Antibody Fv mutations against an ArsR family regulator

A lysine on one of the target's helices sits where the two chains of the starting antibody meet, with an aspartate from each reaching its charge. The target is a DNA-binding transcriptional regulator of the ArsR family, from Gammaproteobacteria. All structures and binding outcomes here come from computation, not experiment.

Target sequence: MKRQTAINAFAALAHDVRLGIFQRLVEAGPAGMAAGRIADKLAISPSSLTFHIAHLERAGLVHSRREGRSIIYSADFGAMGSLVDFLTDKCCGGQPEVCRDLGRKQHKAS

Starting Fv: VH: EVQLVESGGGLVQPGGSLRLSCAASGFTLSYYVIHWVRQAPGKGLEWVARINPGQGYTRYADSVKGRFTISADTSKNTAYLQMNSLRAEDTAVYYCSRQDMIIDIALDVWGQGTLVTVSS VL: DIQMTQSPSSLSASVGDRVTITCRASQDIYNFLAWYQQKPGKAPKLLIYSGSTLQSGVPSRFSGSRSGTDFTLTISSLQPEDFATYYCQQDMSAYYTFGQGTKVEIK

Backbone model:
């Protein structure tokens, strides 16, 4: 991932509403979520959703598809993975095993 | 300490009006969605209304739409439920609760409730 | 409208029993389901959100799971303080709905 692409992605996530949108789409998985449901879930207006999700889309963090009369948004999991990889490149003070677990699916432990 | 306290419940005749208050302390109201949930005696929980105080955006259950109005005064850190045209079936304990819209925690803080009795 | 069908409506159990309560959504709600505990005369208390995430301060004997539109609350070993009424609630839609509740009584 190029440096400018990573900066644009972080700038897009640096907002309460946009962070909320992205997290809801990650939770919805690859199937995504209809625009109206996202707005309802976050208790925001349709125009507020349109404004903020366009910012995420321009940053490559979400994409959309049409299903009938609905627009379905999905998180770009490839872009998300690339962003995590960018953050962790050469990280952890030369202790690679600390960074190795960041991309691994976590077990639900108490 | 994070806390919600309801007030304004009481006895009212059918067709009357009542205004409930939900005072928040220990957190800023405008960062949360505020809900009203009611429970009739011996019955289950019924969602009534919600407001995003930062946006002013509201939603109502069909059973109260047109009769109840949810509002918030962020300068007083308080939400309100204006209840008009009250009916016997509106008799319930009314709880307010909050929801974090960012980290998607459900209704994590509840008040202790205020009783509304609608009786002739 | 998303309807939540909760079962059973009541059950009797002994301290130490494993208790299971189920809740079915009328449509896909992803993992946007919460479980609440309510004792008589008290406000509801959040136990589990997002289907399976334990709220802070809730004992680990409580767990939640999902299979499609079916959600389950499990208490692995019932304690005296767990005798209460339990509610599921979907928070996918702006028109929130609760299950009708399950009363857990001492046998």
């Amino acid at each position: 991932m190029k440096r400018q692409t990573a900066i644009n992605a972080f700038a897009a996530l640096a907002h309460d509403v946009r962070l909320g949108i992205f997290q809801r789409l990650v939770e919805a998985g690859p199937a995504g979520m209809a625009a109206g449901r996202i707005a309802d879930k976050l208790a925001i207006s349709p125009s507020s959703l349109t404004f903020h999700i366009a910012h995420l889309e321009r940053a490559g963090l979400v994409h959309s598809r049409r299903e009938g009369r609905s627009i379905i948004y999905s998180a770009d999991f490839g872009a998300m993975g690339s962003l995590v990889d960018f953050l962790t490149d050469k990280c952890c003070g030369g202790q690679p095993e600390v960074c190795r677990d960041l991309g691994r699916k976590q077990h639900k432990a108490s | 300490e994070v806390q919600l306290v309801e007030s304004g419940g009481g006895l009212v005749q059918p067709g009357g009006s009542l205004r409930l208050s939900c005072a928040a302390s220990g957190f800023t109201l405008s960062y949360y969605v505020i809900h009203w949930v009611r429970q009739a005696p011996g019955k289950g929980l019924e969602w009534v209304a919600r407001i995003n105080p930062g946006q002013g955006y509201t939603r109502y259950a069909d059973s109260v739409k047109g009769r109840f109005t949810i509002s918030a005064d962020t300068s007083k850190n308080t939400a309100y439920l204006q209840m008009n045209s009250l009916r016997a079936e509106d008799t319930a304990v009314y709880y307010c609760s909050r929801q974090d819209m960012i980290i998607d925690i459900a209704l994590d803080v509840w008040g202790q409730g205020t009783l509304v009795t609608v009786s002739s | 409208d998303i309807q939540m069908t909760q079962s059973p409506s009541s059950l009797s159990a002994s301290v130490g029993d494993r208790v299971t309560i189920t809740c079915r959504a009328s449509q896909d709600i992803y993992n946007f389901l919460a479980w609440y505990q309510q004792k008589p005369g008290k406000a509801p208390k959040l136990l589990i959100y997002s289907g399976s995430t334990l709220q802070s301060g809730v004992p680990s004997r409580f767990s939640g799971s999902r299979s499609g539109t079916d959600f389950t609350l499990t208490i692995s070993s019932l304690q005296p303080e767990d005798f209460a009424t339990y509610y599921c609630q979907q928070d996918m839609s702006a028109y929130y709905t609760f299950g009708q509740g399950t009363k857990v009584e001492i046998k």

HC and LC mark the binder's heavy and light chains, each numbered sequentially rather than by an antibody scheme. The lysine is target K41, paired with HC D104 and LC D91. CDR-H3 also meets target D16 and R24, CDR-H2 covers D40 and the A43 to S45 loop, and the light chain spans E27, M33 and R37. The starting Fv is the initial lead.

Change: LC D to E at position 28, in CDR-L1. The predicted hold on the target is looser. The aspartate only grazes target R37, and the glutamate finds no stable partner. Neighbouring LC Q27 loses its hydrogen bond to R37, which may outweigh a new contact between HC Y57 and target A43.

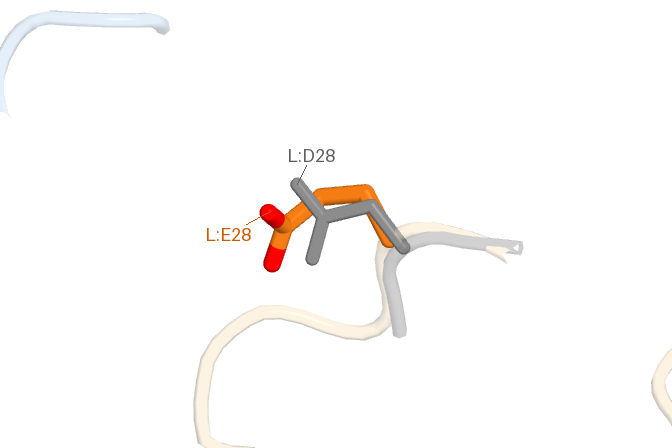
LC D to E at position 28, old side chain gray and new orange, with no target residue (blue in these close-ups) near enough to draw. Each close-up shows one of several predicted models, with close polar atoms joined by dashes; the text goes by what most predictions agree on, which may be fewer bonds.

With HC Q to E at position 99 and LC F to K at 32 and A to K at 94, the binder is predicted to bind far more loosely. No reliable bound structure emerges. In the lead, HC Q99 skims target K41, LC A94 rests on D40, and LC F32 lies against R24, E27, M33 and K41. Replacing that ring with a positive charge near two basic residues is a plausible cause, though it is not tested alone.

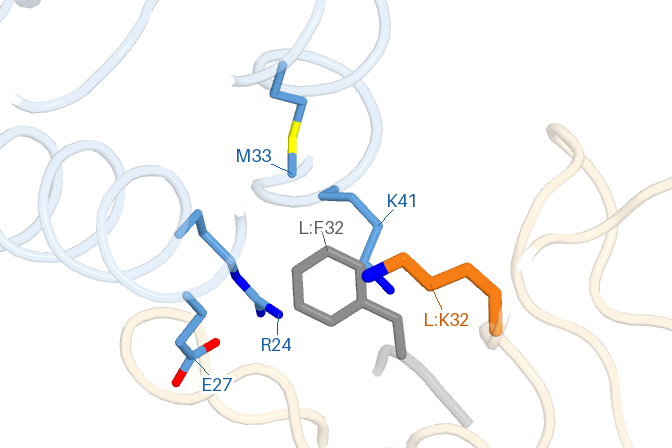
LC F to K at position 32, with target R24, E27, M33 and K41.

Between the current lead and a variant with HC Y to F at position 57, HC I to V at 102 and LC N to G at 31, the better predicted binder is the lead, by far. The variant cannot be placed with confidence. HC Y57 normally covers target I44 and S45, HC I102 meets D16 and R24, and LC N31 brushes E27. These contacts do not explain so large a loss.

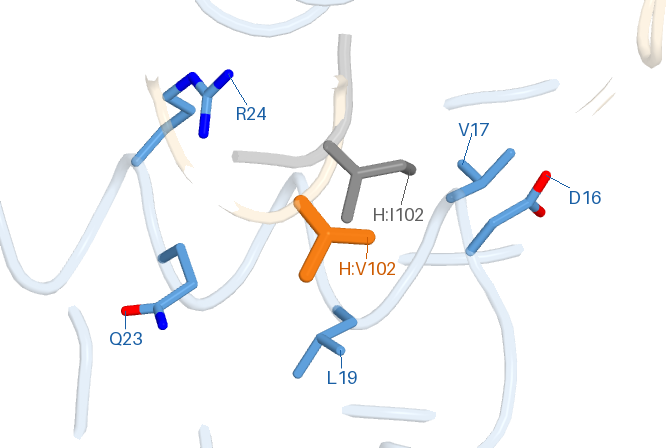
HC I to V at position 102, with target D16, V17, L19, Q23 and R24.

After HC Q to E at position 55, the binder shows a predicted gain in affinity. The glutamine hardly reaches target A43 and S48, whereas the glutamate packs against I44 and hydrogen bonds to S48, probably because a carboxylate is a strong acceptor for a serine hydroxyl. HC V33 and N52 also settle against target A43. This variant becomes the current lead.

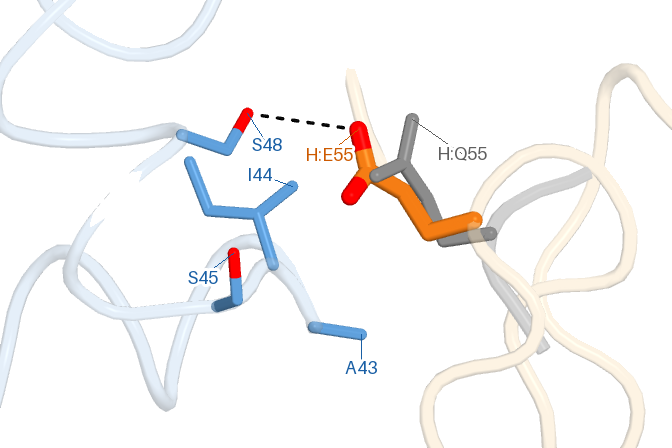
HC Q to E at position 55, with target A43, I44, S45 and S48.

If the binder takes on HC D to E at position 104, its engagement is expected to be impaired. The aspartate forms salt bridges with target R24 and K41. The glutamate loses both and presses against E27, a like charge, while LC M92 slips off target M33. The extra methylene seems to carry the charge past its partners.

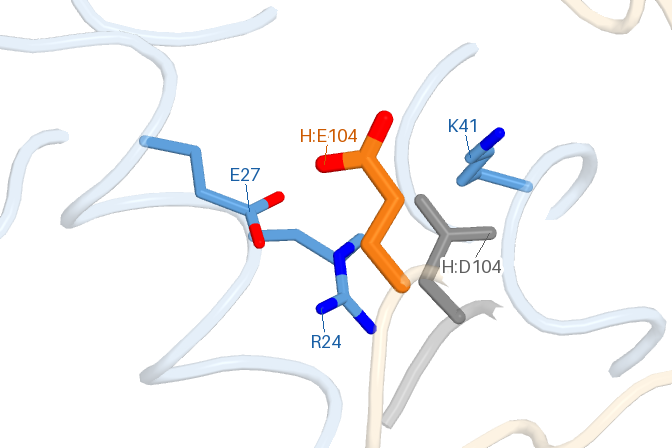
HC D to E at position 104, with target R24, E27 and K41.

Change: HC N to I at position 52, in CDR-H2. The predicted hold is far looser, with no dependable bound model. The asparagine nestles against target A43 and hydrogen bonds to its backbone. Isoleucine cannot make that bond, and its branched side chain may also crowd the loop.

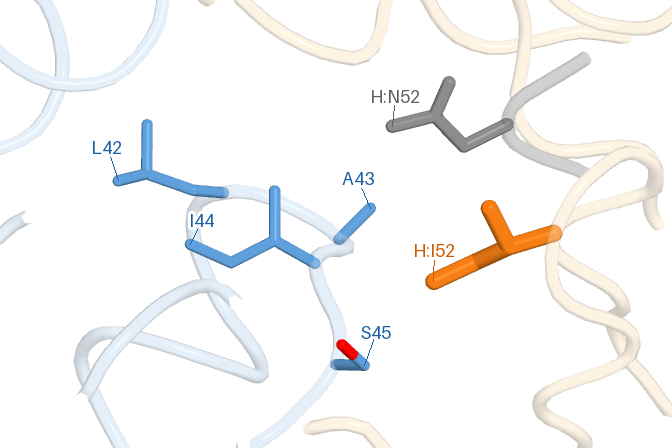
HC N to I at position 52, with target L42, A43, I44 and S45.

With HC I to F at position 102, the binder is modelled to bind more loosely. Isoleucine touches target D16 and L19 while its backbone bonds to R24. The ring lies on L19, G20 and Q23 instead, and that bond disappears. HC D104 stops packing against R24, and HC N52 shifts its bond from target A43 to L42. The bulk appears to displace the binder, and new contacts from HC Y31 and E55 do not compensate.

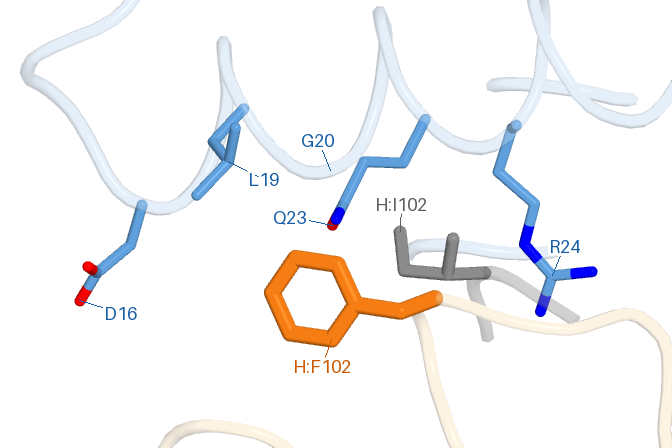
HC I to F at position 102, the earlier binder overlaid on the new pose, with target D16, L19, G20, Q23 and R24.

Set against a variant with HC E to G at position 55, HC Y to F at 57 and LC M to D at 92, the current lead is predicted to bind much better. The variant has no trustworthy pose. It removes the side chain that bonds to target S48, alters the ring over I44 and S45, and puts a charge where methionine meets M33 and R37. The loss cannot be assigned to one mutation.

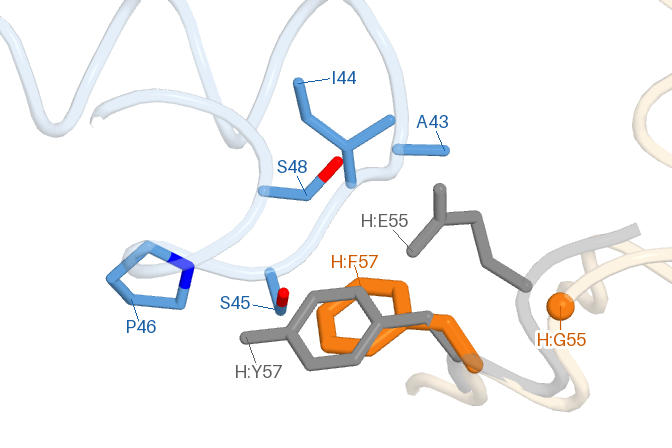
HC Y to F at position 57 and E to G at 55, overlaid on the earlier pose, with target A43 through P46 and S48.

After LC M to L at position 92, in CDR-L3, computed affinity rises. Both side chains lie against target M33 and R37, so the contacts do not explain the gain, though the less flexible leucine may cost less to hold in place. The mutation is carried forward.

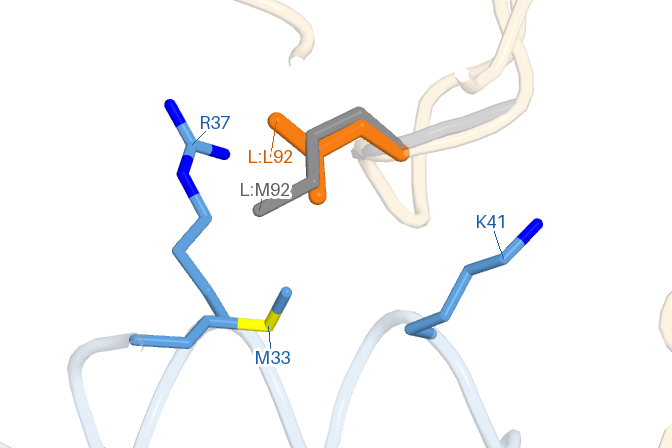
LC M to L at position 92, with target M33, R37 and K41.

If the binder takes on HC Y to V at position 57, HC M to I at 101 and LC T to N at 53, its engagement is expected to be enhanced. HC V57 sits on target A43 and I44, where tyrosine covered I44 and S45. HC I101 keeps the backbone bond to target R24 and adds packing on L42, while LC position 53 stays out of contact. Compact, branched side chains may suit this nonpolar stretch, but none is tested separately. All three enter the lead.

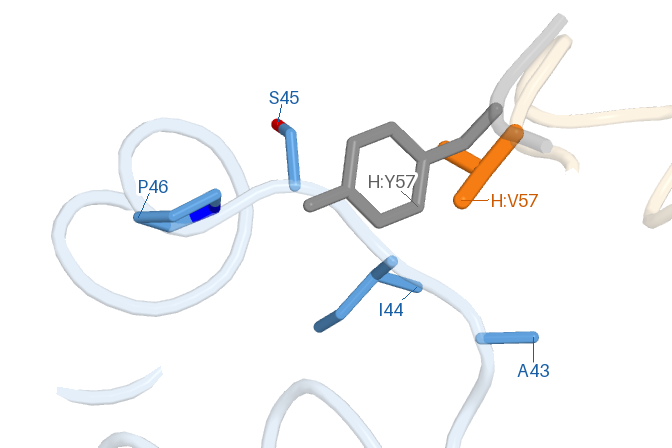
HC Y to V at position 57, with target A43, I44, S45 and P46.

Change: HC I to Y at position 102, HC D to W at 104 and LC Q to P at 27. The predicted hold is far looser. HC Y102 touches target D16 and V17 but lacks the backbone bond to R24. HC W104 spreads over G20, R24, K41 and L42 at the cost of both salt bridges, and LC P27 loses the bond to R37. Added packing seems a poor exchange for these polar links.

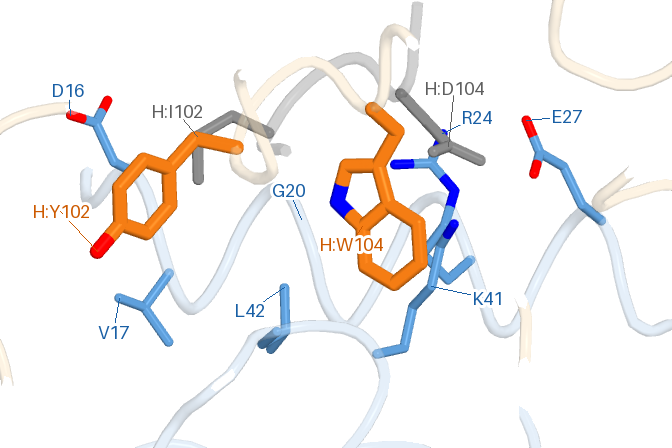
HC D to W at position 104 and I to Y at 102, with target D16, V17, G20, R24, E27, K41 and L42.

With HC I to H at position 102, HC D to Q at 104 and LC S to Y at 93, the binder is computed to bind far more loosely. HC H102 stays on target D16 but loses the backbone bond to R24. Neutral HC Q104 hydrogen bonds to R24 in place of the two salt bridges. LC Y93 packs on target R37, which serine only skimmed, while LC L92 leaves it. The lost links to R24 and K41 are again likely contributors.

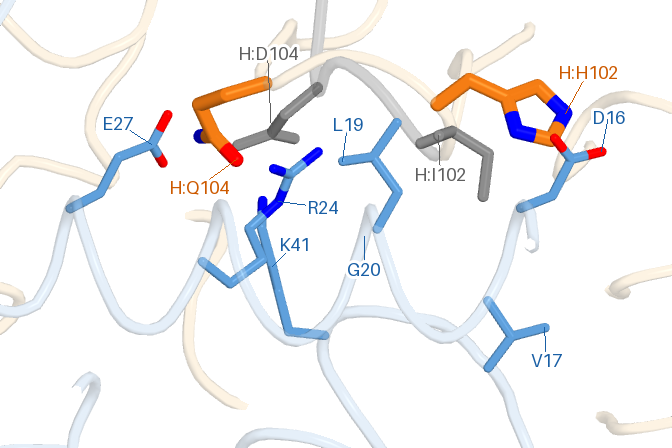
HC I to H at position 102 and D to Q at 104, with target D16, G20, R24, E27 and K41.

Between the current lead and a variant with HC L to I at position 29, I to P at 101 and I to G at 105, the better predicted binder is the lead. Position 29 remains out of contact, and HC G105 just reaches target K41. HC P101 still touches L42, but the backbone bond to R24 passes to HC I103, and HC D104 loses its packing and salt bridge with R24. Proline and glycine may reshape CDR-H3.

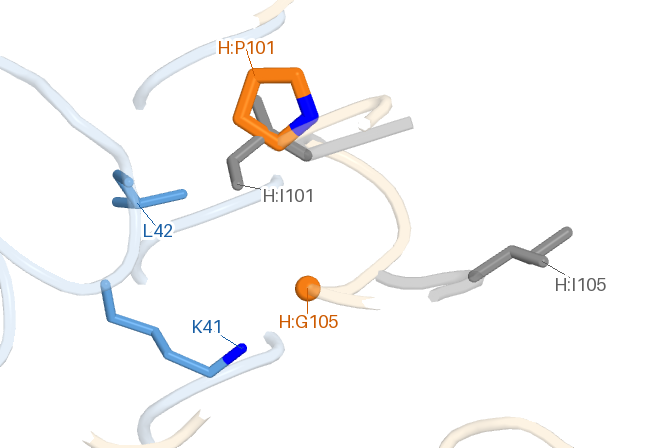
HC I to P at position 101 and I to G at 105, with target K41 and L42.

After HC I to E at position 102, predicted affinity falls. Packing on target D16 gives way to two negative charges close together, which probably repel. The backbone bond to R24 is lost, as is the bond from HC E55 to target S48.

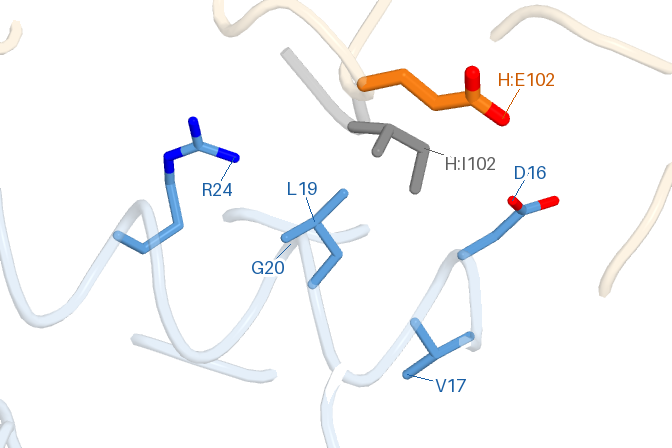
HC I to E at position 102, with target D16, V17, L19, G20 and R24.

If the binder takes on LC Y to L at position 30, F to Y at 32 and L to D at 92, its engagement is expected to be enhanced. LC L30 keeps target A28, trading M33 and a bond to the G32 backbone for R37. LC Y32 stays on K41 and hydrogen bonds to E27, though it leaves R24 and M33. LC D92 replaces nonpolar packing with a salt bridge to R37.

The new polar pairings may together outweigh the losses, which include the HC D104 salt bridge to target R24, the LC Q27 bond to R37 and LC A94 packing on D40. LC D92 also appeared in a variant with no reliable pose, so its value may depend on context. This variant becomes the current lead.

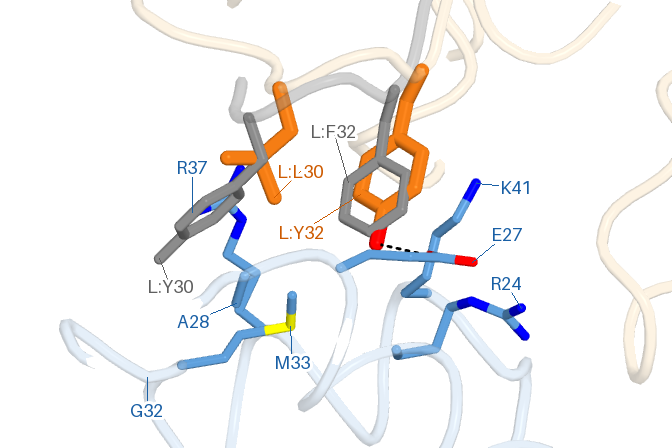
LC F to Y at position 32 and Y to L at 30, with target R24, E27, A28, G32, M33, R37 and K41.

Change: HC T to N at position 28, HC I to V at 102 and LC Y to W at 32. The predicted hold is about the same. HC position 28 makes no lasting contact either way, and HC V102 keeps target D16 and the backbone bond to R24 while adding L19. LC W32 preserves the E27 bond and K41 packing and also reaches R24 and M33. HC D104 regains its R24 salt bridge, yet the extra contacts bring no net benefit, and the lead stays.

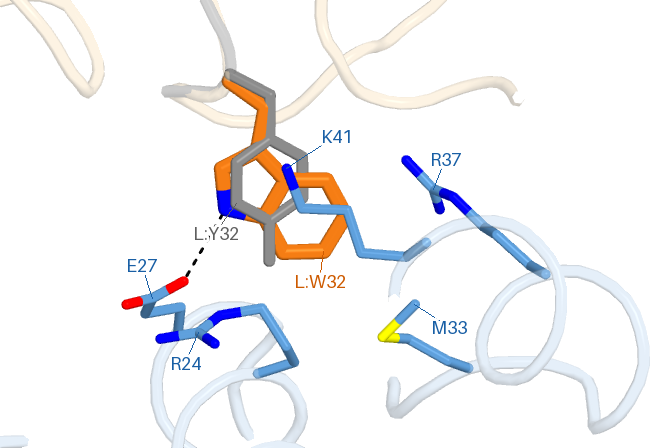
LC Y to W at position 32, with target R24, E27, M33, R37 and K41.

With HC S to N at position 30, in CDR-H1, the binder is predicted to bind much as before. Neither small polar residue makes lasting contact with the target, which likely explains the parity. The mutation is not kept.

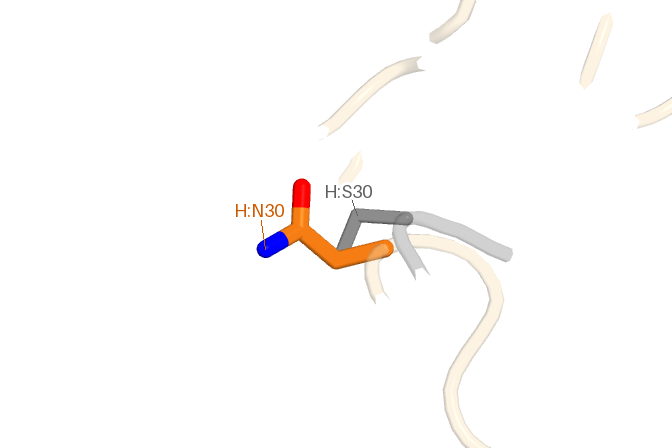
HC S to N at position 30, with no target residue near enough to draw.

The best design overall carries HC E55, V57 and I101 with LC L30, Y32, N53 and D92. Its interface is modelled with confidence, and it is predicted to bind far better than the starting Fv.

Final Fv: VH: EVQLVESGGGLVQPGGSLRLSCAASGFTLSYYVIHWVRQAPGKGLEWVARINPGEGVTRYADSVKGRFTISADTSKNTAYLQMNSLRAEDTAVYYCSRQDIIIDIALDVWGQGTLVTVSS VL: DIQMTQSPSSLSASVGDRVTITCRASQDILNYLAWYQQKPGKAPKLLIYSGSNLQSGVPSRFSGSRSGTDFTLTISSLQPEDFATYYCQQDDSAYYTFGQGTKVEIK

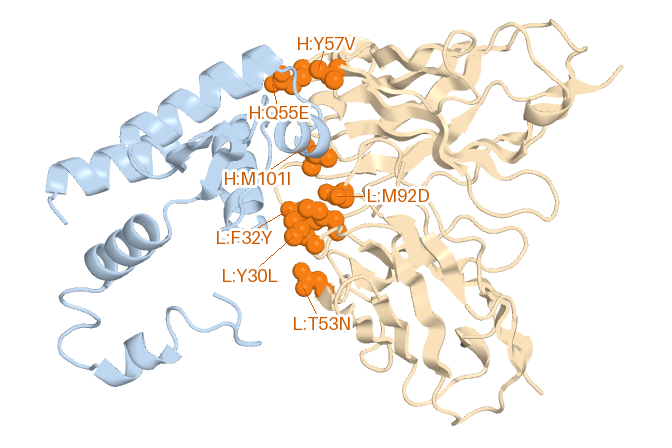
The final complex, target pale blue and binder pale orange, with side chains that differ from the start as orange spheres.

The predictions favor matching the target's charges at the right reach: aspartates at HC 104 and LC 91 for K41, an aspartate at LC 92 for R37, and arginines at HC 50 and 59 for the backbone and side chain of D40. Along target L42 to S48, they favor HC N52 bonding to the backbone, HC E55 accepting a bond from S48, and compact nonpolar residues at HC 57 and 101. HC 102 suits isoleucine, or possibly valine, with its backbone bonded to target R24. LC 32 suits an aromatic that can donate a bond to target E27, with leucine at LC 30 over A28 and R37. The choices at HC 57 and 101 and LC 30, 32 and 92 rest on combined mutations.

The predictions argue against rings or an acid at HC 102, a longer acid at HC 104 and isoleucine at HC 52. Less directly, they disfavor removing the charge at HC 104, placing lysine at LC 32, and adding proline and glycine to CDR-H3.